# Designing a minibinder against a Pseudomonadota thioesterase superfamily protein

The target is a thioesterase superfamily protein from Pseudomonadota.

Target sequence: MILNDLKSVAEDLVQRPGSHAGCMVCGDDSLLGLKFQGGAEGVETRLRASRLWQGYDRILHGGMICSLLDAAMTHCLFRHGVEAMTADLQVRFLKPVPCDTELQLRATLLEQRRNLYRLSAELADDTGILARAEARFIQGVAA

Starting binder: GKKRTAYVIIVPYPSDEDDGKVLEVRILFIYLDDDNEEINDLFLEILEDVLEEVKKEKDPIVSVFKFN

Here is the predicted structure of the unmutated complex.
Amino acid sequence: MILNDLKSVAEDLVQRPGSHAGCMVCGDDSLLGLKFQGGAEGVETRLRASRLWQGYDRILHGGMICSLLDAAMTHCLFRHGVEAMTADLQVRFLKPVPCDTELQLRATLLEQRRNLYRLSAELADDTGILARAEARFIQGVAA
Amino acid sequence: GKKRTAYVIIVPYPSDEDDGKVLEVRILFIYLDDDNEEINDLFLEILEDVLEEVKKEKDPIVSVFKFN
Repeated sequence: MILNDLKSVAEDLVQRPGSHAGCMVCGDDSLLGLKFQGGAEGVETRLRASRLWQGYDRILHGGMICSLLDAAMTHCLFRHGVEAMTADLQVRFLKPVPCDTELQLRATLLEQRRNLYRLSAELADDTGILARAEARFIQGVAA
Repeated sequence: GKKRTAYVIIVPYPSDEDDGKVLEVRILFIYLDDDNEEINDLFLEILEDVLEEVKKEKDPIVSVFKFN
């Protein structure tokens, strides 16, 4: 068994499966190009959101915020060797998210029951948490 | 082939955080497959949980999109 060795290799950079290569957020040709790093508690990345993704002037579009939070949770599942579909996404928009600032995005696995996984994610800056999400993912959905 | 139906359900509503000024969105992605009862049951369990939460809202706004 080489499970601990695989976890060790993955801790610096979360590996994206090939089925996810076209992802809008993390794909090789994506507009965002995000790469997540794994840690003991989950995954994280830093980003600087472009004004190209704004909704109101210099404020990041709410749909993009949802996409970032979902991608973080999806990559947390990748770290655990899991490919699953988002079934339920709950997002709270706590503060406006300015474009062109440094943001932190992180996700963690909360629980698993059979094919059902529950995760959380947060988008934050130096003032605190700007948006947060909880989601349930289901493994085994046919593509 | 197999019959599959997908739903996307969007429920925006004010959260009770920060005196109701926080916007909350709940999005469901329900994928039903006639040949996969166990997976269907998980999706329906989630749908029922969310609908119970939505019933607590006065005049909830619910958008439903169906795909075959």

Nothing here has been tested at the bench: all structures and effects on binding are computed predictions.

## Step 1: L28F

What happens when an aromatic ring replaces a leucine in the binder's second strand?

Prediction: L28F is expected to weaken binding. Either side chain rests against target D88, but binder R26 loses its salt bridge to that aspartate, perhaps displaced by the ring. L28 stays.

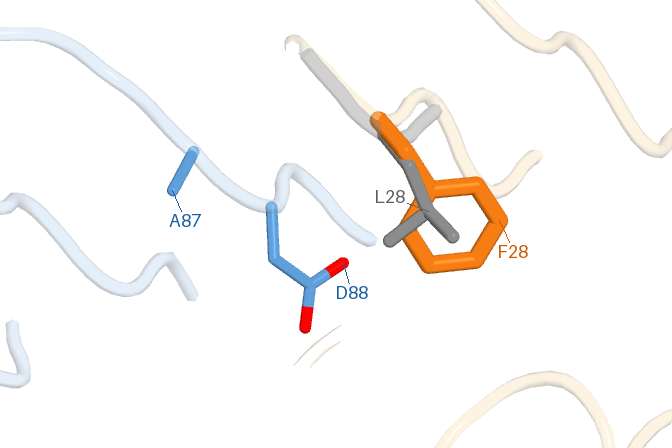
L28F beside target A87 and D88, with the old side chain in gray, the new one in orange and target residues in blue. Here and below, any dashes link polar atoms that lie close in one sampled model; the description keeps to bonds found in a majority of the models.

## Step 2: I46E

How does the binder's helix respond to a charge in place of I46?

Prediction: The modelled interface deteriorates. Isoleucine nestles against target D88, L116, R136 and I138. Glutamate forms a salt bridge with R136, but gives up L116 and I138 and approaches the like-charged D88. The ion pair apparently cannot repay the lost hydrophobic packing, and I46 remains.

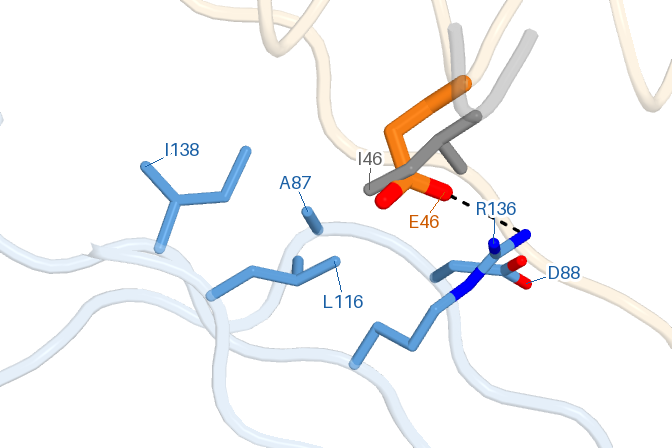
I46E among target D88, L116, R136 and I138.

## Step 3: E17D

Does it matter if an acidic side chain in a binder loop is one carbon shorter?

Prediction: E17D is predicted to strengthen binding. Glutamate only grazes target R92, whereas aspartate forms a salt bridge with it, probably because its charge is better placed. Binder D19 also gains contact with target L94 and a salt bridge to target R132. This becomes the working design.

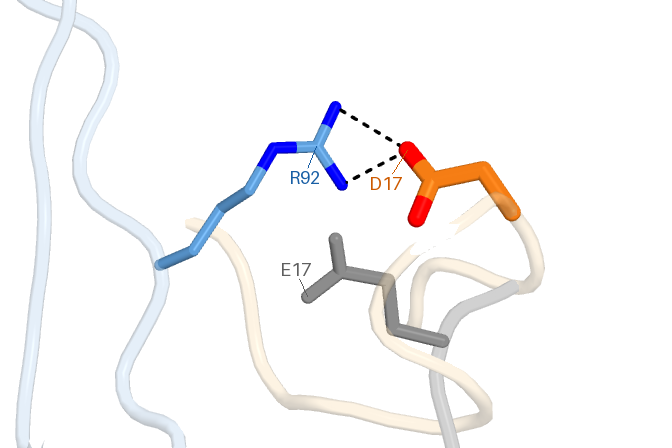
E17D next to target R92.

## Step 4: D17E and D19G

What if glutamate returns to that loop while D19 becomes glycine?

Prediction: Together they destabilize the modelled complex. D17 gives up its salt bridge with target R92, and D19 its links to target R92, R132 and L94. Neither replacement holds a steady contact. The reversal alone might explain the decline, so glycine's share is unknown. Both aspartates stay.

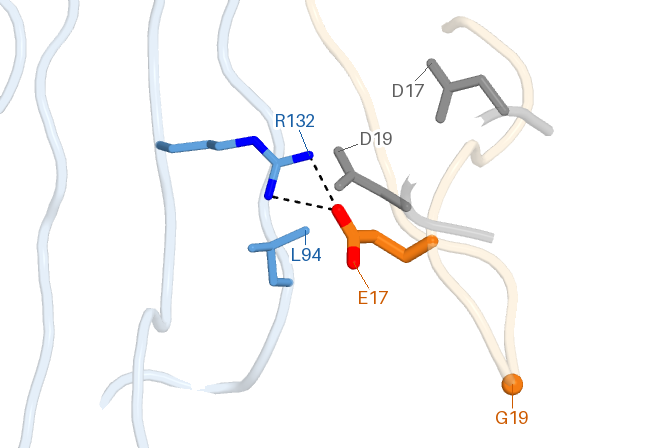
D19G and D17E, with target L94 and R132.

## Step 5: L28V and F43K

How does the binder fare with valine in its second strand and lysine in its helix?

Prediction: The pair is predicted to be very harmful. V28 touches target D88 as leucine does. F43, however, lies against target A87, I138 and V141, and lysine retains only I138. A charge on this nonpolar patch is the likelier culprit, though the substitutions are not separated. Neither is kept.

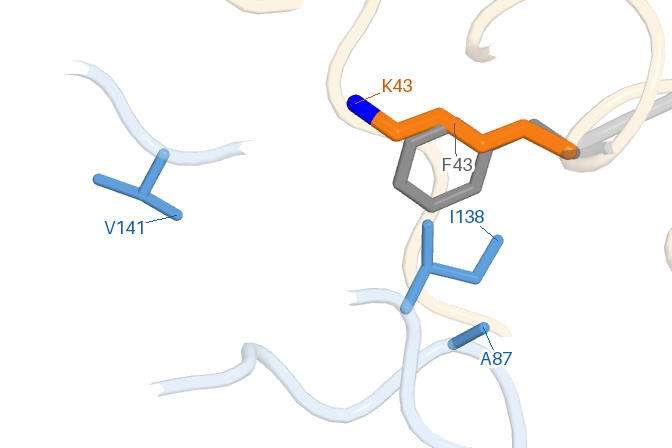
F43K beside target A87, I138 and V141.

## Step 6: D17I

What does a hydrophobic side chain do at binder loop position 17?

Prediction: Computed binding weakens. Isoleucine leans on target K95 in place of the salt bridge with R92, and binder D19 lets go of target L94 and R132. Aspartate, which stays, seems better suited to this basic surface than isoleucine or the longer glutamate.

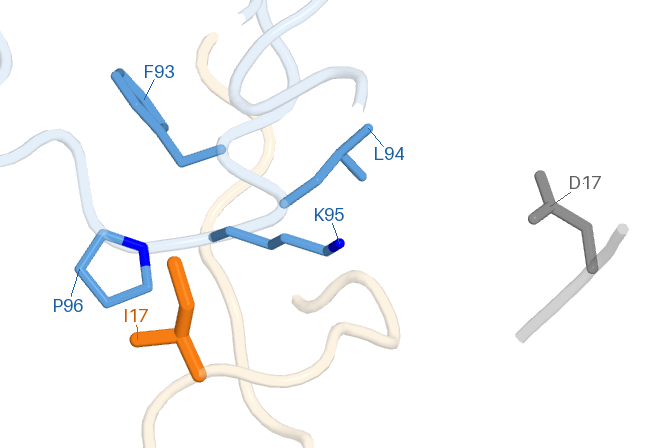
D17I near target F93, L94, K95 and P96.

## Step 7: I27Y and F29M

What follows from putting tyrosine and methionine into the binder's second strand?

Prediction: The modelled interface deteriorates sharply. Backbone hydrogen bonds to target L89 and A87 survive, Y27 adds packing against L89, and M29 touches target T86 and A87 as phenylalanine does. D19's contacts with L94 and R132 lapse, but little here accounts for so large a drop. The working design is unchanged.

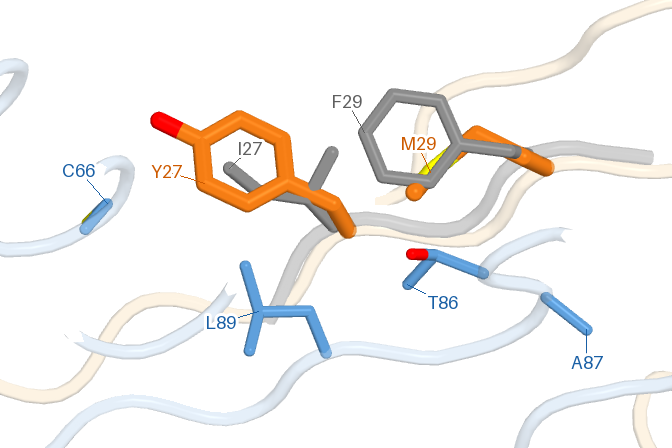
I27Y and F29M, with target C66, T86, A87 and L89.

## Step 8: F29L

And if F29 alone changes, this time to leucine?

Prediction: F29L is predicted to destabilize the complex. Both residues pack against target T86 and A87 and make the backbone hydrogen bond to A87, so the contacts offer no explanation. A flat ring may cover this surface more fully. F29 is retained.

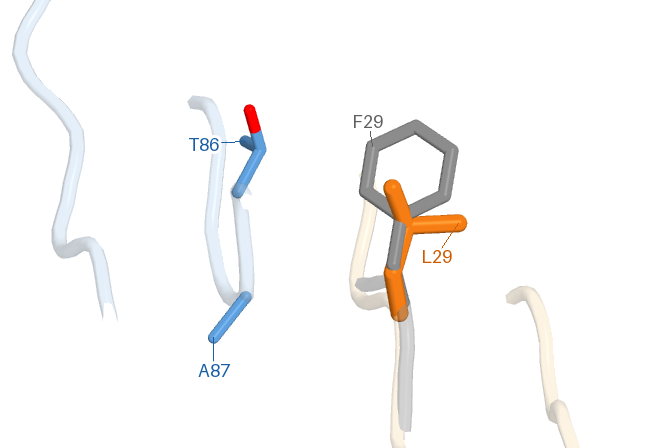
F29L against target T86 and A87.

## Step 9: L23I

Can the second strand tell leucine from its isomer?

Prediction: L23I is computed to be harmful. Packing and backbone hydrogen bonding with target F93 persist, while binder D19 loses target L94 and R132. Branching close to the backbone may fit less well against F93. The substitution is dropped.

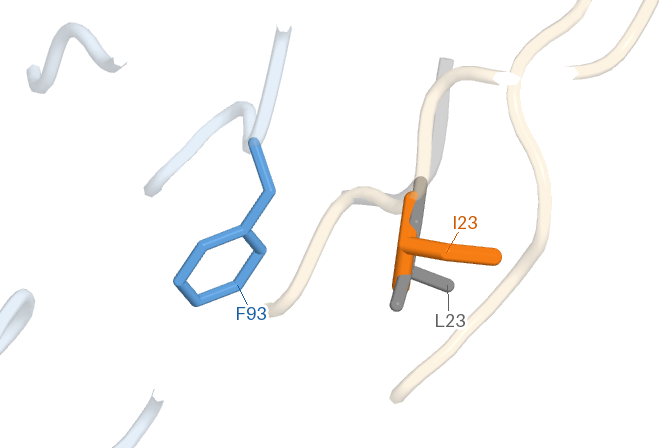
L23I beside target F93.

## Step 10: V25Q

How about a longer, polar side chain at binder position 25, in the same strand?

Prediction: Binding is predicted to weaken. Glutamine preserves the backbone hydrogen bond with target V91 but loses valine's packing on target F93. An amide is probably a poor partner for these nonpolar neighbors, and V25 stays.

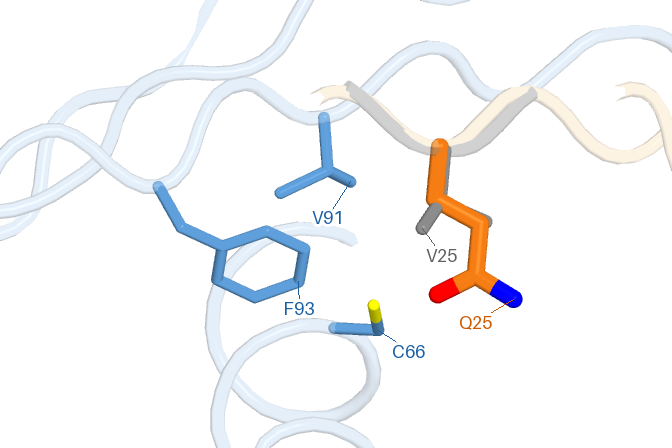
V25Q with target C66, V91 and F93.

## Step 11: L42W

What does tryptophan bring to the binder's helix?

Prediction: L42W destabilizes the modelled complex. Leucine sits against target N115 and I138. Tryptophan keeps I138, reaches target R113, R114 and L116, and hydrogen-bonds to N115, while binder I39 moves from I138 to target V141. Its bulk may disturb how the helix settles, so wider contact need not mean a better fit. L42 remains.

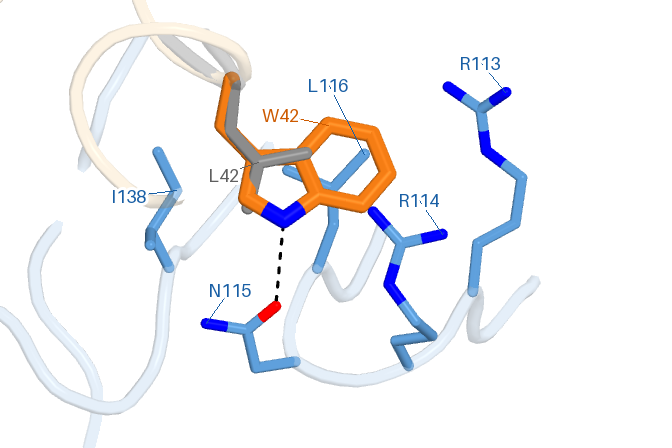
L42W among target R113, R114, N115, L116 and I138.

## Step 12: V25A

Back in the second strand, what if V25 shrinks to alanine?

Prediction: V25A is expected to weaken binding greatly. As with glutamine, the backbone bond to target V91 holds while packing on target F93 disappears. Both results suggest a need for enough nonpolar bulk to reach that ring. Valine is kept.

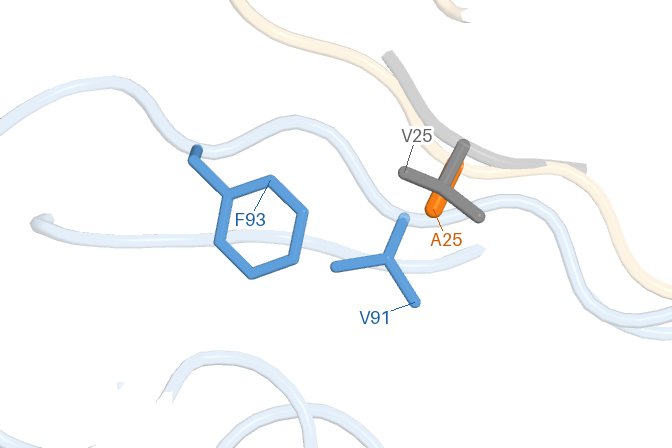
V25A near target V91 and F93.

## Step 13: R4I and E45D

What comes of isoleucine in the binder's first strand and a shorter acid in its helix?

Prediction: The modelled interface deteriorates. R4's hydrogen bond to the backbone of target A143 goes, as does E45's salt bridge with target R113, and the binder shifts position. Neither replacement finds a steady partner. Either loss could be responsible, and both substitutions are discarded.

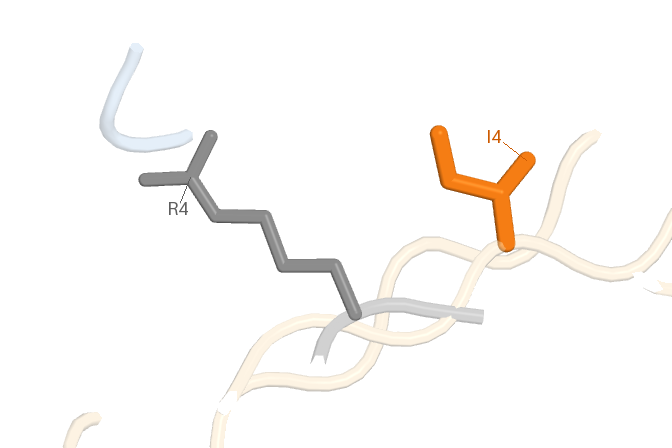
R4I, with no target residue near enough to be drawn.

## Step 14: P14Y

What happens when tyrosine replaces proline in the binder's first strand?

Prediction: P14Y is predicted to be helpful. Neither residue touches the target steadily, but binder Y13 and R26 gain hydrogen bonds to target Q90. Removing proline may let the strand position its neighbors better. D19 loses target L94 and R132 here too, so those contacts appear dispensable. Y14 joins the working design.

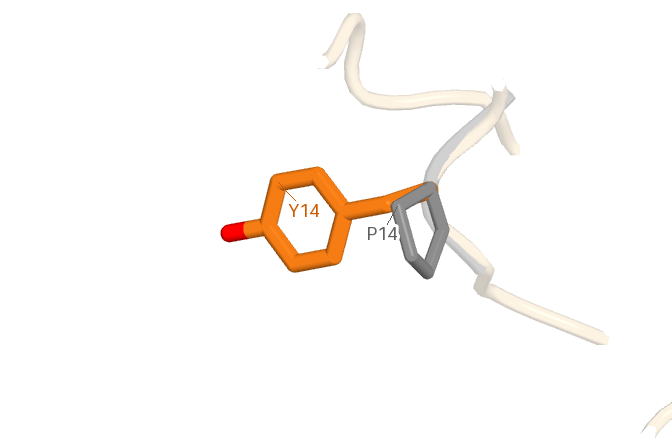
P14Y, with no target residue close enough to appear.

## Step 15: L23F and E57L

How do phenylalanine in the second strand and leucine in a binder loop fare together?

Prediction: They stabilize the modelled complex. F23 keeps leucine's packing and backbone bond with target F93, and binder V22 gains contact with target R92. Position 57 has no steady target contact before or after. Ring against ring is a plausible benefit, but neither substitution can claim the credit alone. Both are carried forward.

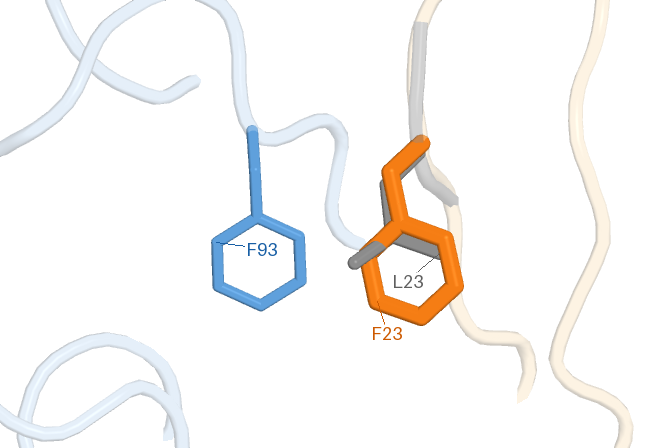
L23F beside target F93.

## Step 16: R26Q and E45P

What if the second strand's arginine becomes glutamine and proline enters the helix?

Prediction: This pair is computed to weaken binding. Q26 trades arginine's salt bridge with target D88 for a hydrogen bond, and still touches target Q90 but no longer hydrogen-bonds to it. E45 only brushes target R113, yet proline could distort the helix, and binder I39 does lose target I138. The causes cannot be separated, and neither substitution is kept.

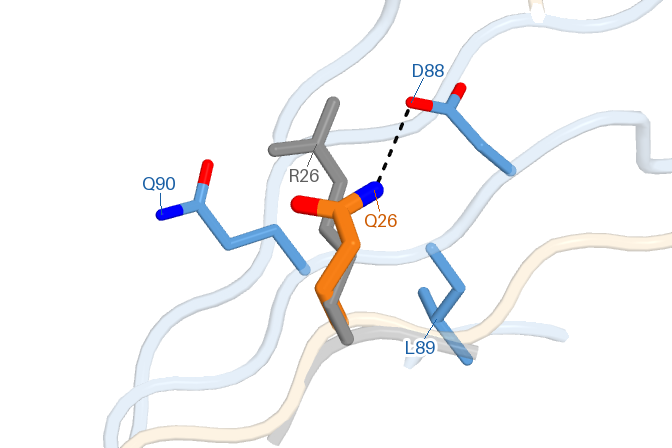
R26Q with target D88, L89 and Q90.

## The final design

The best design carries P14Y, E17D, L23F and E57L. It is predicted to bind far better than the starting binder, with a confidently modelled interface.

Final binder: GKKRTAYVIIVPYYSDDDDGKVFEVRILFIYLDDDNEEINDLFLEILEDVLEEVKKLKDPIVSVFKFN

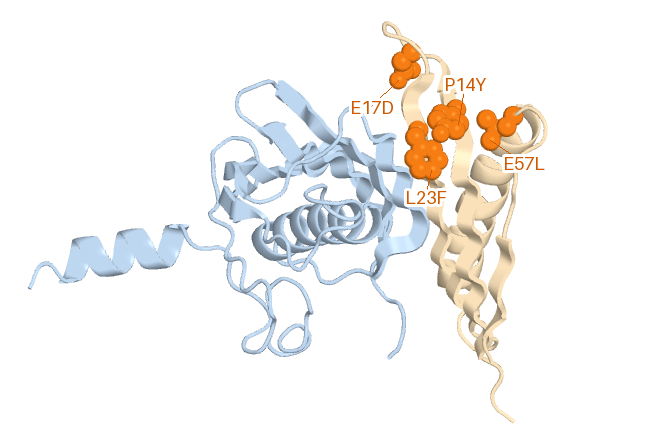
The final complex, with the target in pale blue, the binder in pale orange and the side chains that differ from the start as orange spheres.

## What does this target want from a binder?

The predictions favor a binder strand that pairs with the target's own, through backbone hydrogen bonds from binder positions 23, 25, 27 and 29 to target F93, V91, L89 and A87. Side-chain shape counts as well: they favor valine at 25, leucine at 28 and phenylalanine at 29. Phenylalanine at 23 and isoleucine at 27 are supported only by paired substitutions.

On the binder's helix, they favor hydrophobic I39, L42, F43 and I46 around target I138. Complementary charges accompany this packing, with binder E24, R26 and D49 meeting target R92, D88 and R136. Aspartate is preferred at binder position 17, although its salt bridge is not a steady feature of the final model, and tyrosine is preferred to proline at 14.

The predictions argue against charge in the helix's hydrophobic patch, a small or polar residue at 25, isoleucine at 23, and extra bulk at 28 or 42, even where it adds contacts.